The target is an ANTAR domain-containing protein from Nocardioides, and the sequence used here may represent a single domain. Its binding site combines helical surface with adjoining loops, offering aliphatic and aromatic side chains, polar groups and exposed backbone. The binder is a nanobody of 120 residues, whose recognition loops are CDR1, CDR2 and CDR3.

Target sequence: MIDAQRPDQAAESDATPLAIAAMEIEHLQRGMQARTVIGQAQGILMERLGMSAAQAIDYLRRVSSHSNRKLVDIARHIAETRELPTAE

Starting nanobody: QVQLQESGGGLVQPGGSLRLSCAASGSDGVIVAMGWYRQAPGKQREQVATINLQGIPDYADSVKGRFTISRDNAKNTVYLQMNSLKPEDTAVYYCNARVLELSGRLSNSWGQGTQVTVSS

Computed backbone of the complex, before any changes:
Amino acid sequence: MIDAQRPDQAAESDATPLAIAAMEIEHLQRGMQARTVIGQAQGILMERLGMSAAQAIDYLRRVSSHSNRKLVDIARHIAETRELPTAE
Amino acid sequence: QVQLQESGGGLVQPGGSLRLSCAASGSDGVIVAMGWYRQAPGKQREQVATINLQGIPDYADSVKGRFTISRDNAKNTVYLQMNSLKPEDTAVYYCNARVLELSGRLSNSWGQGTQVTVSS
């Protein structure tokens, strides 16, 4: 008989439908907020430089990969400052 | 390091035509505009024609109606069709690309130039 026999199954089954729904709502809200801020950054690039929306997102993804920063963080910086992304 | 390669210059008689090409390669950023500038001996370099990402051209007054700029985005290539050439069009023609680098810096890249000579 192992000492690690714990009520782990009971802990997993203790999660209520309400707690599960709350986590799903939070995840959806974060996704919506990220899409919103990325759209704002796309709009700034489109207005400043004449990019299409597709070109703007492609550029942001490449900046993210190049600088090892999250896409949403780059987008948030652009949206808040109304400036092009900063050099790393 | 966008590299620009011009071609299509040469000697032509007044009233003739030439087509310049400029291919861009090696871009890590976004080429937001391309175009042509020219420099005659003893003069400053001047804009001839530019074209942005939306395909909207901008021409110097001296070439409107005679020159047409176009862009092939799939090949990162810009073309300048030069019709009804005049001796005043004699110059070295330089390709230019305006690049938004991944650092966020806007920069300009220039070709080495191609000679256009209009002479009878």

All structures and binding effects here are computed rather than measured, and may be mistaken.

In the starting model, the binder's Asp28 hydrogen-bonds through its backbone to target Arg62, Val30 rests on target Met51 and Tyr59, and Leu53 meets target Gly50, Met51 and Gln55. In CDR3, Leu100, Leu102 and Leu106 together cover target Leu49, Tyr59, Arg62, His66 and Leu84, while the backbones of Glu101 and Ser103 bond to target Tyr59 and Ala87, respectively. Each candidate carries substitutions in the binder and is compared with the parent sequence, the best design up to that point.

The predicted verdict on Gly29Glu is reduced binding. The original CDR1 glycine only grazes target Arg62. A carboxylate might seem a natural partner for that arginine, but the candidate has no reliable modelled pose, so nothing supports a salt bridge.

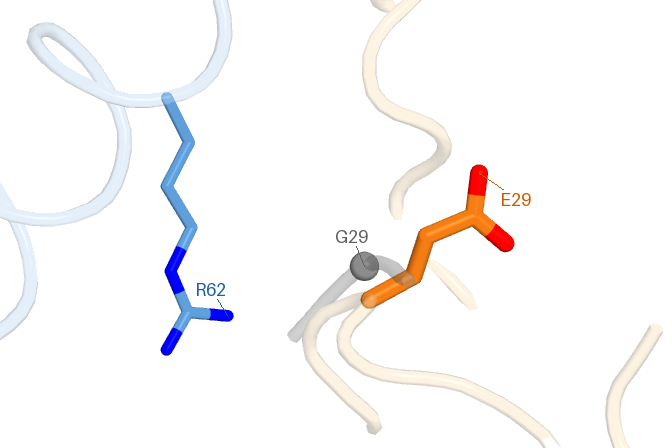
Gly29Glu is shown with the old residue in gray, the new side chain in orange and target Arg62 in blue. Dashes in these pictures mark polar contacts in a single prediction; the text follows the consensus of the predictions, so the two can differ.

When Leu102Phe is introduced, the complex is predicted to be weaker. The leucine lies against target Tyr59, Arg62 and His66, whereas the phenylalanine cannot be placed with confidence. Both are hydrophobic, so the ring's size or flatness may be the difficulty.

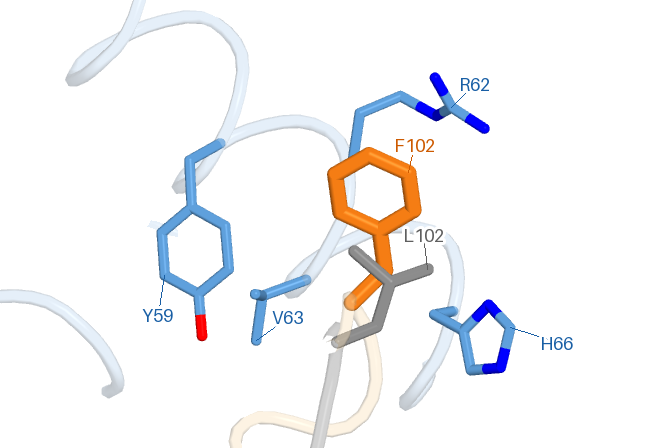
Leu102Phe is shown with target Tyr59, Arg62, Val63 and His66.

If Asp28Asn, Val30Ile and Leu102Tyr are made together, predicted binding goes down. Both side chains that flank target Tyr59 grow, and a negative charge near target Arg62 disappears. The new pose is uncertain, although the result fits the idea that a ring suits binder position 102 poorly.

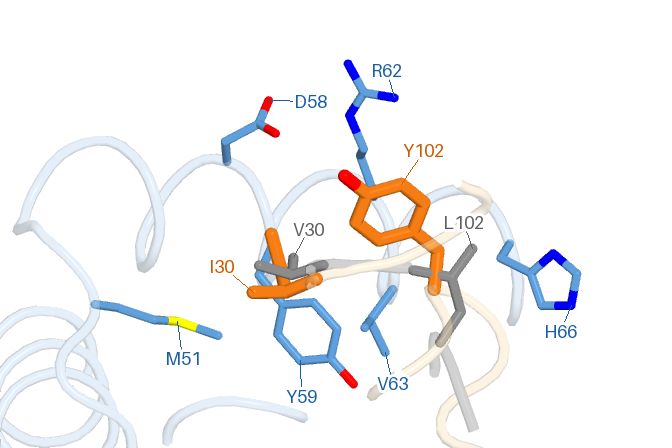
Leu102Tyr and Val30Ile are shown near target Met51, Tyr59, Arg62 and His66.

The Gly29Lys candidate has decreased predicted affinity relative to the parent sequence. No dependable pose emerges. Repulsion from target Arg62 is conceivable, but because glutamate also does worse here, a better inference is that the loop benefits from glycine's small size or backbone freedom.

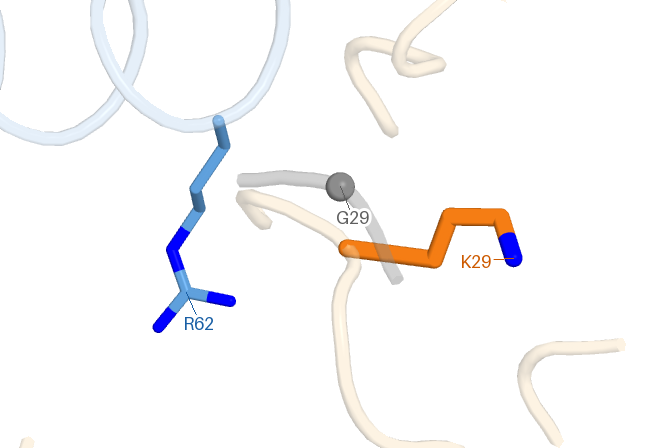
Gly29Lys is shown beside target Arg62.

For Val32Asp, Leu53Met and Leu106Arg, the computed verdict is reduced binding. In the parent, Val32 brushes target Leu49 and Met51, Leu53 covers Met51 and its neighbours, and Leu106 sits on Leu49 and Leu84. Bringing charges to this nonpolar surface may cost hydration, though the new contacts are unresolved.

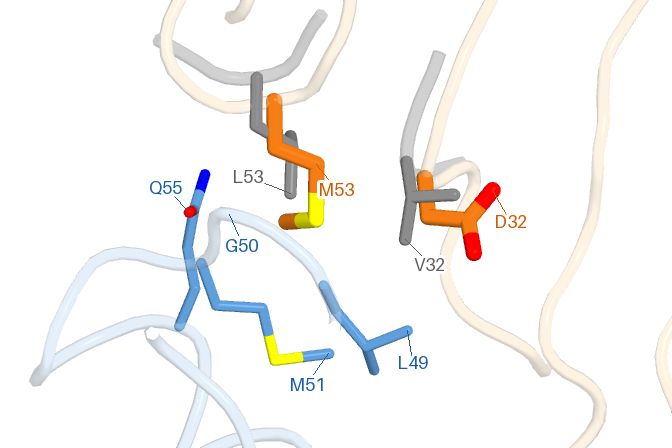
Leu53Met and Val32Asp are shown with target Leu49, Gly50, Met51 and Gln55.

When Asp28Gly, Leu102Glu and Ser103Val are introduced, the modelled complex is far weaker. All three original residues engage the target, at Arg62, the Tyr59 helix and Ala87. Replacing a packed leucine with a carboxylate is a plausible cost, but without a trustworthy pose the cause remains open.

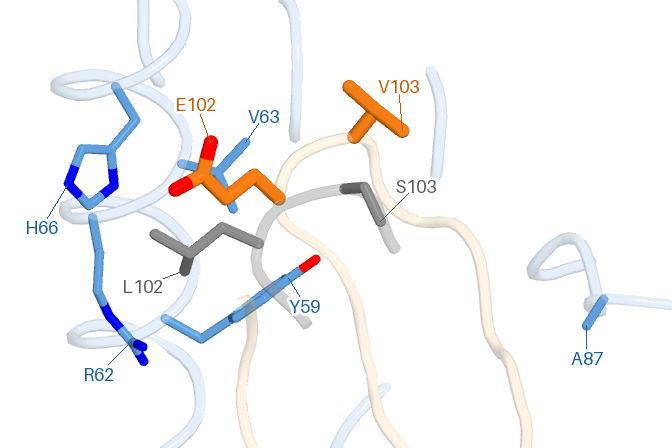
Leu102Glu and Ser103Val are shown near target Tyr59, Arg62, His66 and Ala87.

If the binder receives Leu53Phe, Leu100Phe and Ser103Thr, predicted binding falls sharply. Rings replace the leucines lying on target Met51 and on Leu49 and Tyr59, and a branched residue replaces the serine at target Ala87. Crowding is possible, but the geometry is uncertain. The starting nanobody remains the parent sequence.

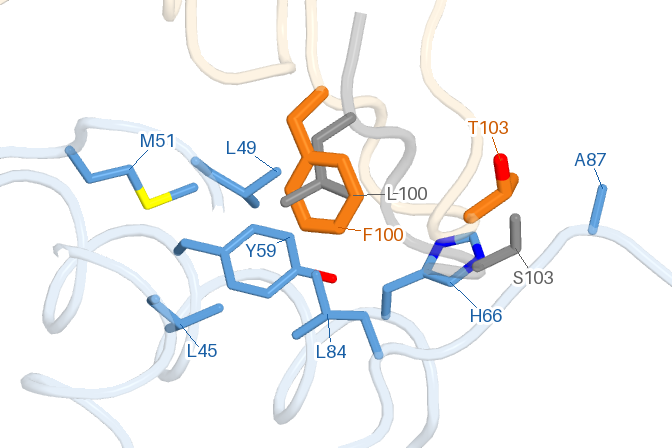
Leu100Phe and Ser103Thr are shown near target Leu49, Tyr59, Leu84 and Ala87.

The candidate bearing Glu101Leu, Gly104Leu and Leu106Lys has increased predicted affinity and becomes the parent sequence. Where Gly104 hardly reached the target, leucine now packs against target Tyr59, Val63 and Pro85. Lys106 exchanges the old Leu49 and Leu84 contacts for packing and a backbone-to-backbone hydrogen bond with target Ala87, while Leu101 preserves the backbone bond to Tyr59. Filling vacant hydrophobic space is an attractive explanation, though no substitution is tested alone.

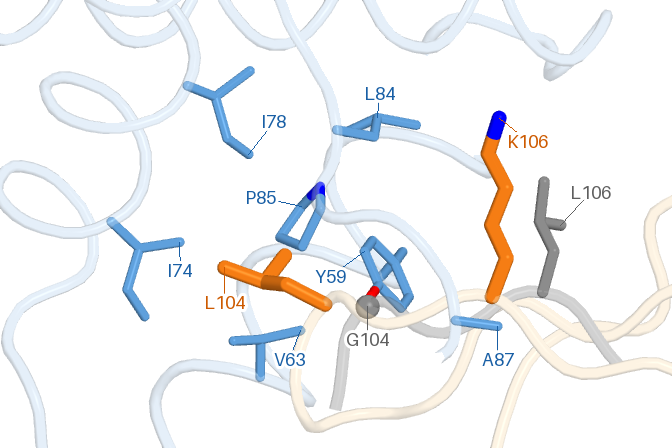
Gly104Leu and Leu106Lys are shown near target Tyr59, Val63, Leu84, Pro85 and Ala87.

The predicted verdict on Ser27Asn, Gly29Thr and Leu53Arg is greatly reduced binding. Binder positions 27 and 29 lose their faint contact with target Arg62. Arg53 hydrogen-bonds to target Gln55 but surrenders the packing on Gly50 and Met51, and the binder's Leu104 leaves target Pro85. The new bond apparently cannot offset the lost packing, the lost glycine, or both.

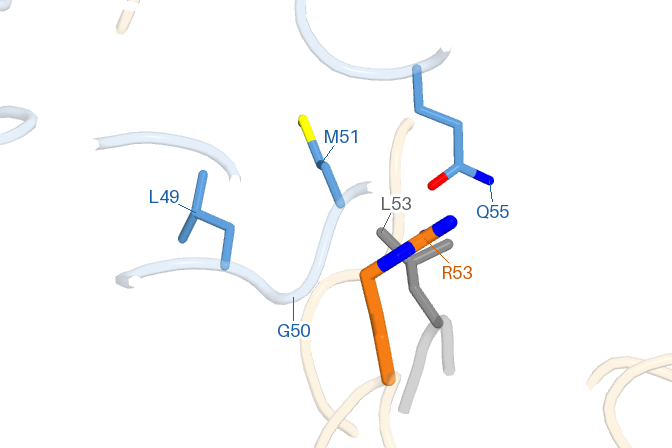
Leu53Arg is shown with target Leu49, Gly50, Met51 and Gln55.

When Val99Thr, Leu101Glu and Ser107Thr are introduced, the complex is predicted to be about as tight, and the parent is kept. Neither threonine touches the target steadily, and of their predecessors only Ser107 skimmed it, at Ala87. Binder residue 101 bonds to target Tyr59 through its backbone, which probably explains its tolerance of such different side chains.

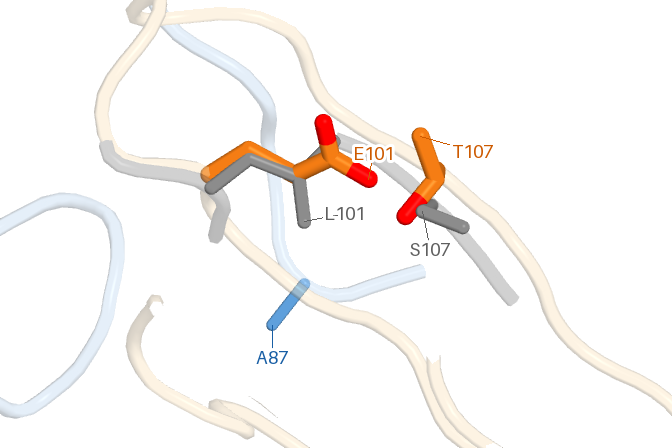
Leu101Glu and Ser107Thr are shown with target Ala87.

If Leu100Tyr is made alone, predicted binding drops steeply. The tyrosine still meets target Leu49 and Tyr59, but touches Pro85 in place of Leu84. That modest exchange hardly explains the size of the loss. A bulky ring with a polar tip may fit poorly where an aliphatic chain is comfortable.

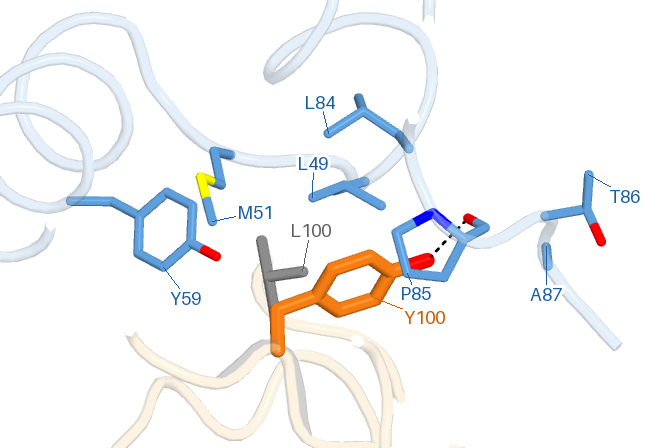
Leu100Tyr is shown near target Leu49, Tyr59, Leu84 and Pro85.

With Ala33Gly, Leu100Ile and Arg105Val, computed affinity is increased, and all three pass into the parent sequence. Val105 settles on the target loop of Pro85, Thr86 and Ala87, which arginine only skirted, and the binder's Lys106 gains a backbone-to-backbone bond with Pro85. Ile100 retains target Leu49 and Tyr59 but releases Leu84, and position 33 stays out of steady contact. Closer pairing of the loops may outweigh the packing lost between binder Gln54 and target Gly50, and between binder Leu104 and target Pro85.

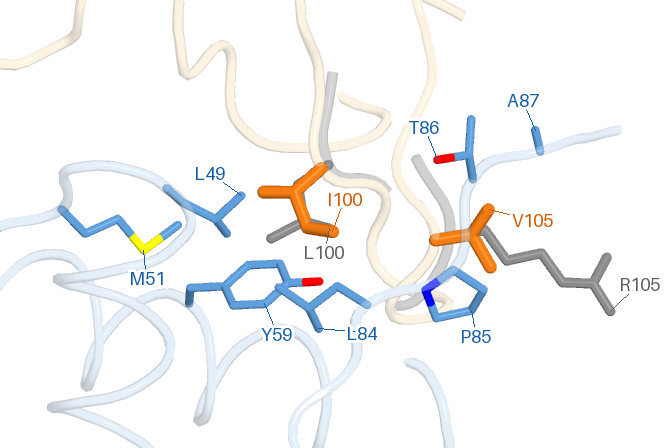
Leu100Ile and Arg105Val are shown near target Leu49, Tyr59, Pro85, Thr86 and Ala87.

The computed verdict on Val32Asn is reduced binding. Valine by now rests on target Leu49, which asparagine scarcely reaches. A polar amide is probably poor cover for that leucine, and a new contact between binder Ile100 and target Met51 does not compensate.

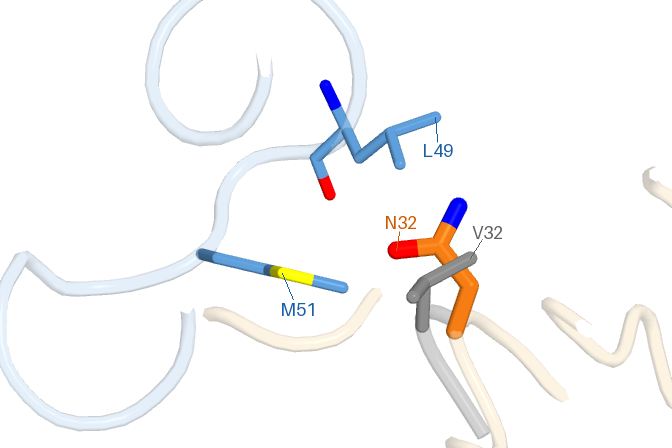
Val32Asn is shown with target Leu49 and Met51.

When Val32Tyr is introduced, the modelled complex is tighter, and this candidate becomes the parent sequence. Both residues contact target Leu49, so a change of partner does not explain the gain. The broad ring may cover the leucine more fully, consistent with the loss predicted for asparagine.

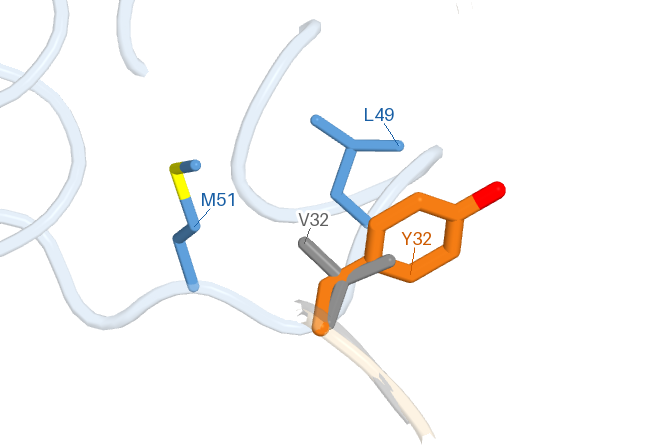
Val32Tyr is shown with target Leu49 and Met51.

If Tyr32Val, Ile100Leu and Leu101Glu restore the starting residues, predicted binding goes down a long way. All three positions keep their partners, and contacts return between binder Leu100 and target Leu84, binder Asp28 and target Arg62, and binder Gln54 and target Gly50. However, target Leu49 loses both the tyrosine ring and a contact that the parent's Lys106 now makes. Removing Tyr32 probably contributes, but the contacts do not account for so large a fall.

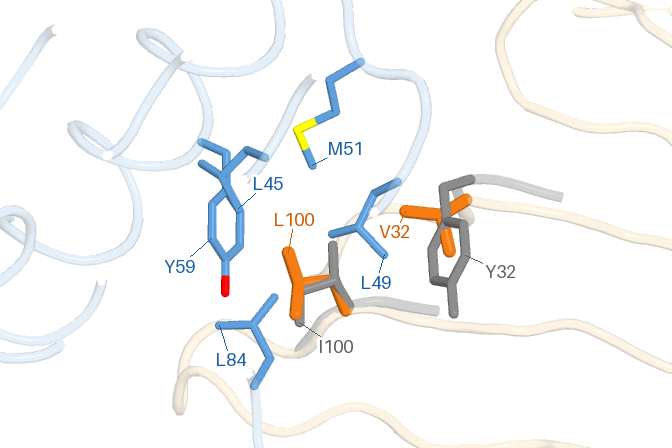
Ile100Leu and Tyr32Val are shown near target Leu49, Met51, Tyr59 and Leu84.

The Gln54Lys candidate roughly matches the parent sequence in predicted affinity and is not retained. In CDR2, glutamine's hydrogen bond to the backbone of target Gly50 gives way to simple packing there, and binder Lys106 slips off target Leu49. Neither lost interaction therefore appears essential.

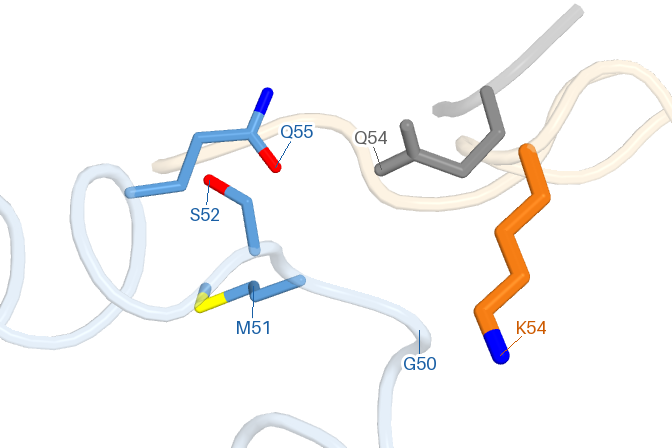
Gln54Lys is shown with target Gly50, Met51, Ser52 and Gln55.

For Tyr32Trp, Leu102Ser and Val105Ile, the predicted verdict is much reduced binding. Trp32 and Ile105 keep their predecessors' partners. Ser102 still reaches target Arg62 and His66 but no longer Tyr59, and binder Lys106 loses target Leu49. Uncovering Tyr59 is a likely cost, although crowding by the two enlarged residues cannot be excluded.

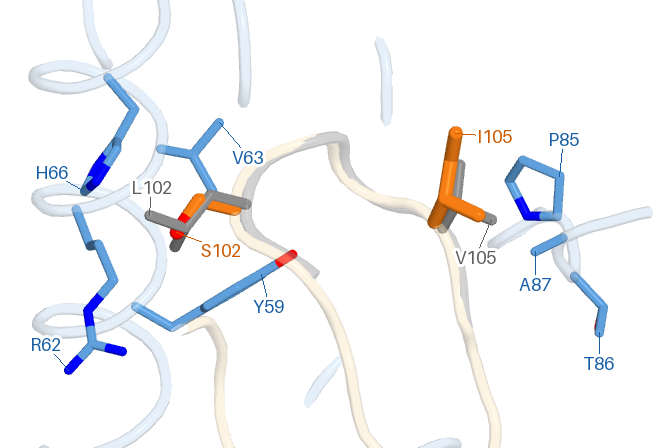
Leu102Ser and Val105Ile are shown near target Tyr59, Arg62, His66 and Pro85 to Ala87.

When Val30Thr, Tyr32Ile and Leu53Ile are introduced, the predicted strength of the complex is little different, and the parent stands. Thr30 keeps target Met51 and trades Tyr59 packing for a hydrogen bond to Arg62. Ile32 stays on target Leu49, while Ile53 adds Gly50 and Gln55 to its Met51 contact. Binder Asp28 regains its backbone bond to target Arg62, and binder Leu102 reaches target Val63. Gains and losses may cancel.

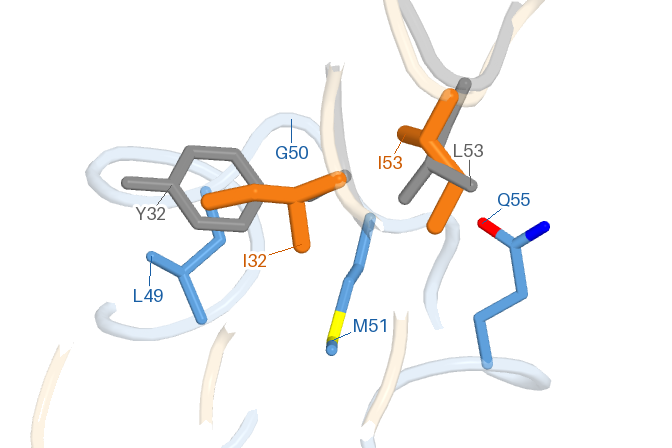
Leu53Ile and Tyr32Ile are shown with target Leu49, Gly50, Met51 and Gln55.

The best design overall carries Val32Tyr, Ala33Gly, Leu100Ile, Glu101Leu, Gly104Leu, Arg105Val and Leu106Lys. It is predicted to bind far better than the starting nanobody, and its interface is modelled with confidence.

Final sequence: QVQLQESGGGLVQPGGSLRLSCAASGSDGVIYGMGWYRQAPGKQREQVATINLQGIPDYADSVKGRFTISRDNAKNTVYLQMNSLKPEDTAVYYCNARVILLSLVKSNSWGQGTQVTVSS

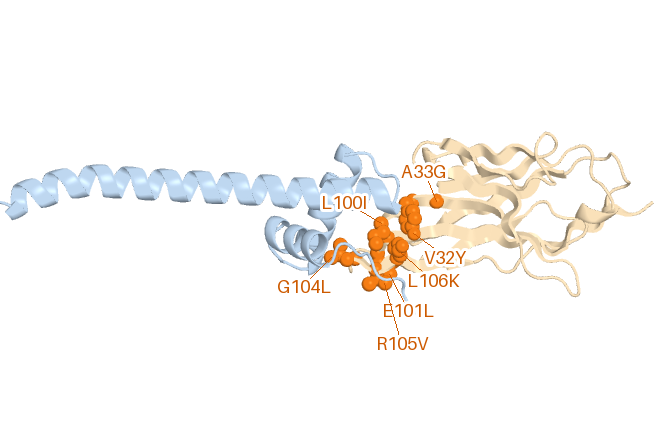
The whole final complex is shown with the target pale blue, the binder pale orange and the side chains that differ from the start as orange spheres.

The predictions favor a binder whose CDR3 surrounds target Tyr59 with aliphatic side chains. Ile100 bridges target Leu49 and Tyr59, Leu102 spans Tyr59, Arg62 and His66, and Leu104 reaches Tyr59, Val63, Ile74 and Ile78. Alongside them, binder Val105 lies on the target's Pro85 to Ala87 loop, and Lys106 pairs with that loop's backbone while touching target Leu49 and Leu84. The CDR3 gains come in groups, so their individual shares are unknown. In the binder's other loops, the models favor tyrosine at 32 over target Leu49, nonpolar contact from 30 and 53 to target Met51, and glycine at 29, whose backbone finally bonds to target Arg62. Binder positions 54 and 101 appear more permissive.

The same predictions argue against aromatic rings at binder positions 100 and 102, small polar or acidic residues at 32 and 102, and added side chains at 29. What they favor at this site is hydrophobic cover of closely fitting shape, supported by backbone hydrogen bonds.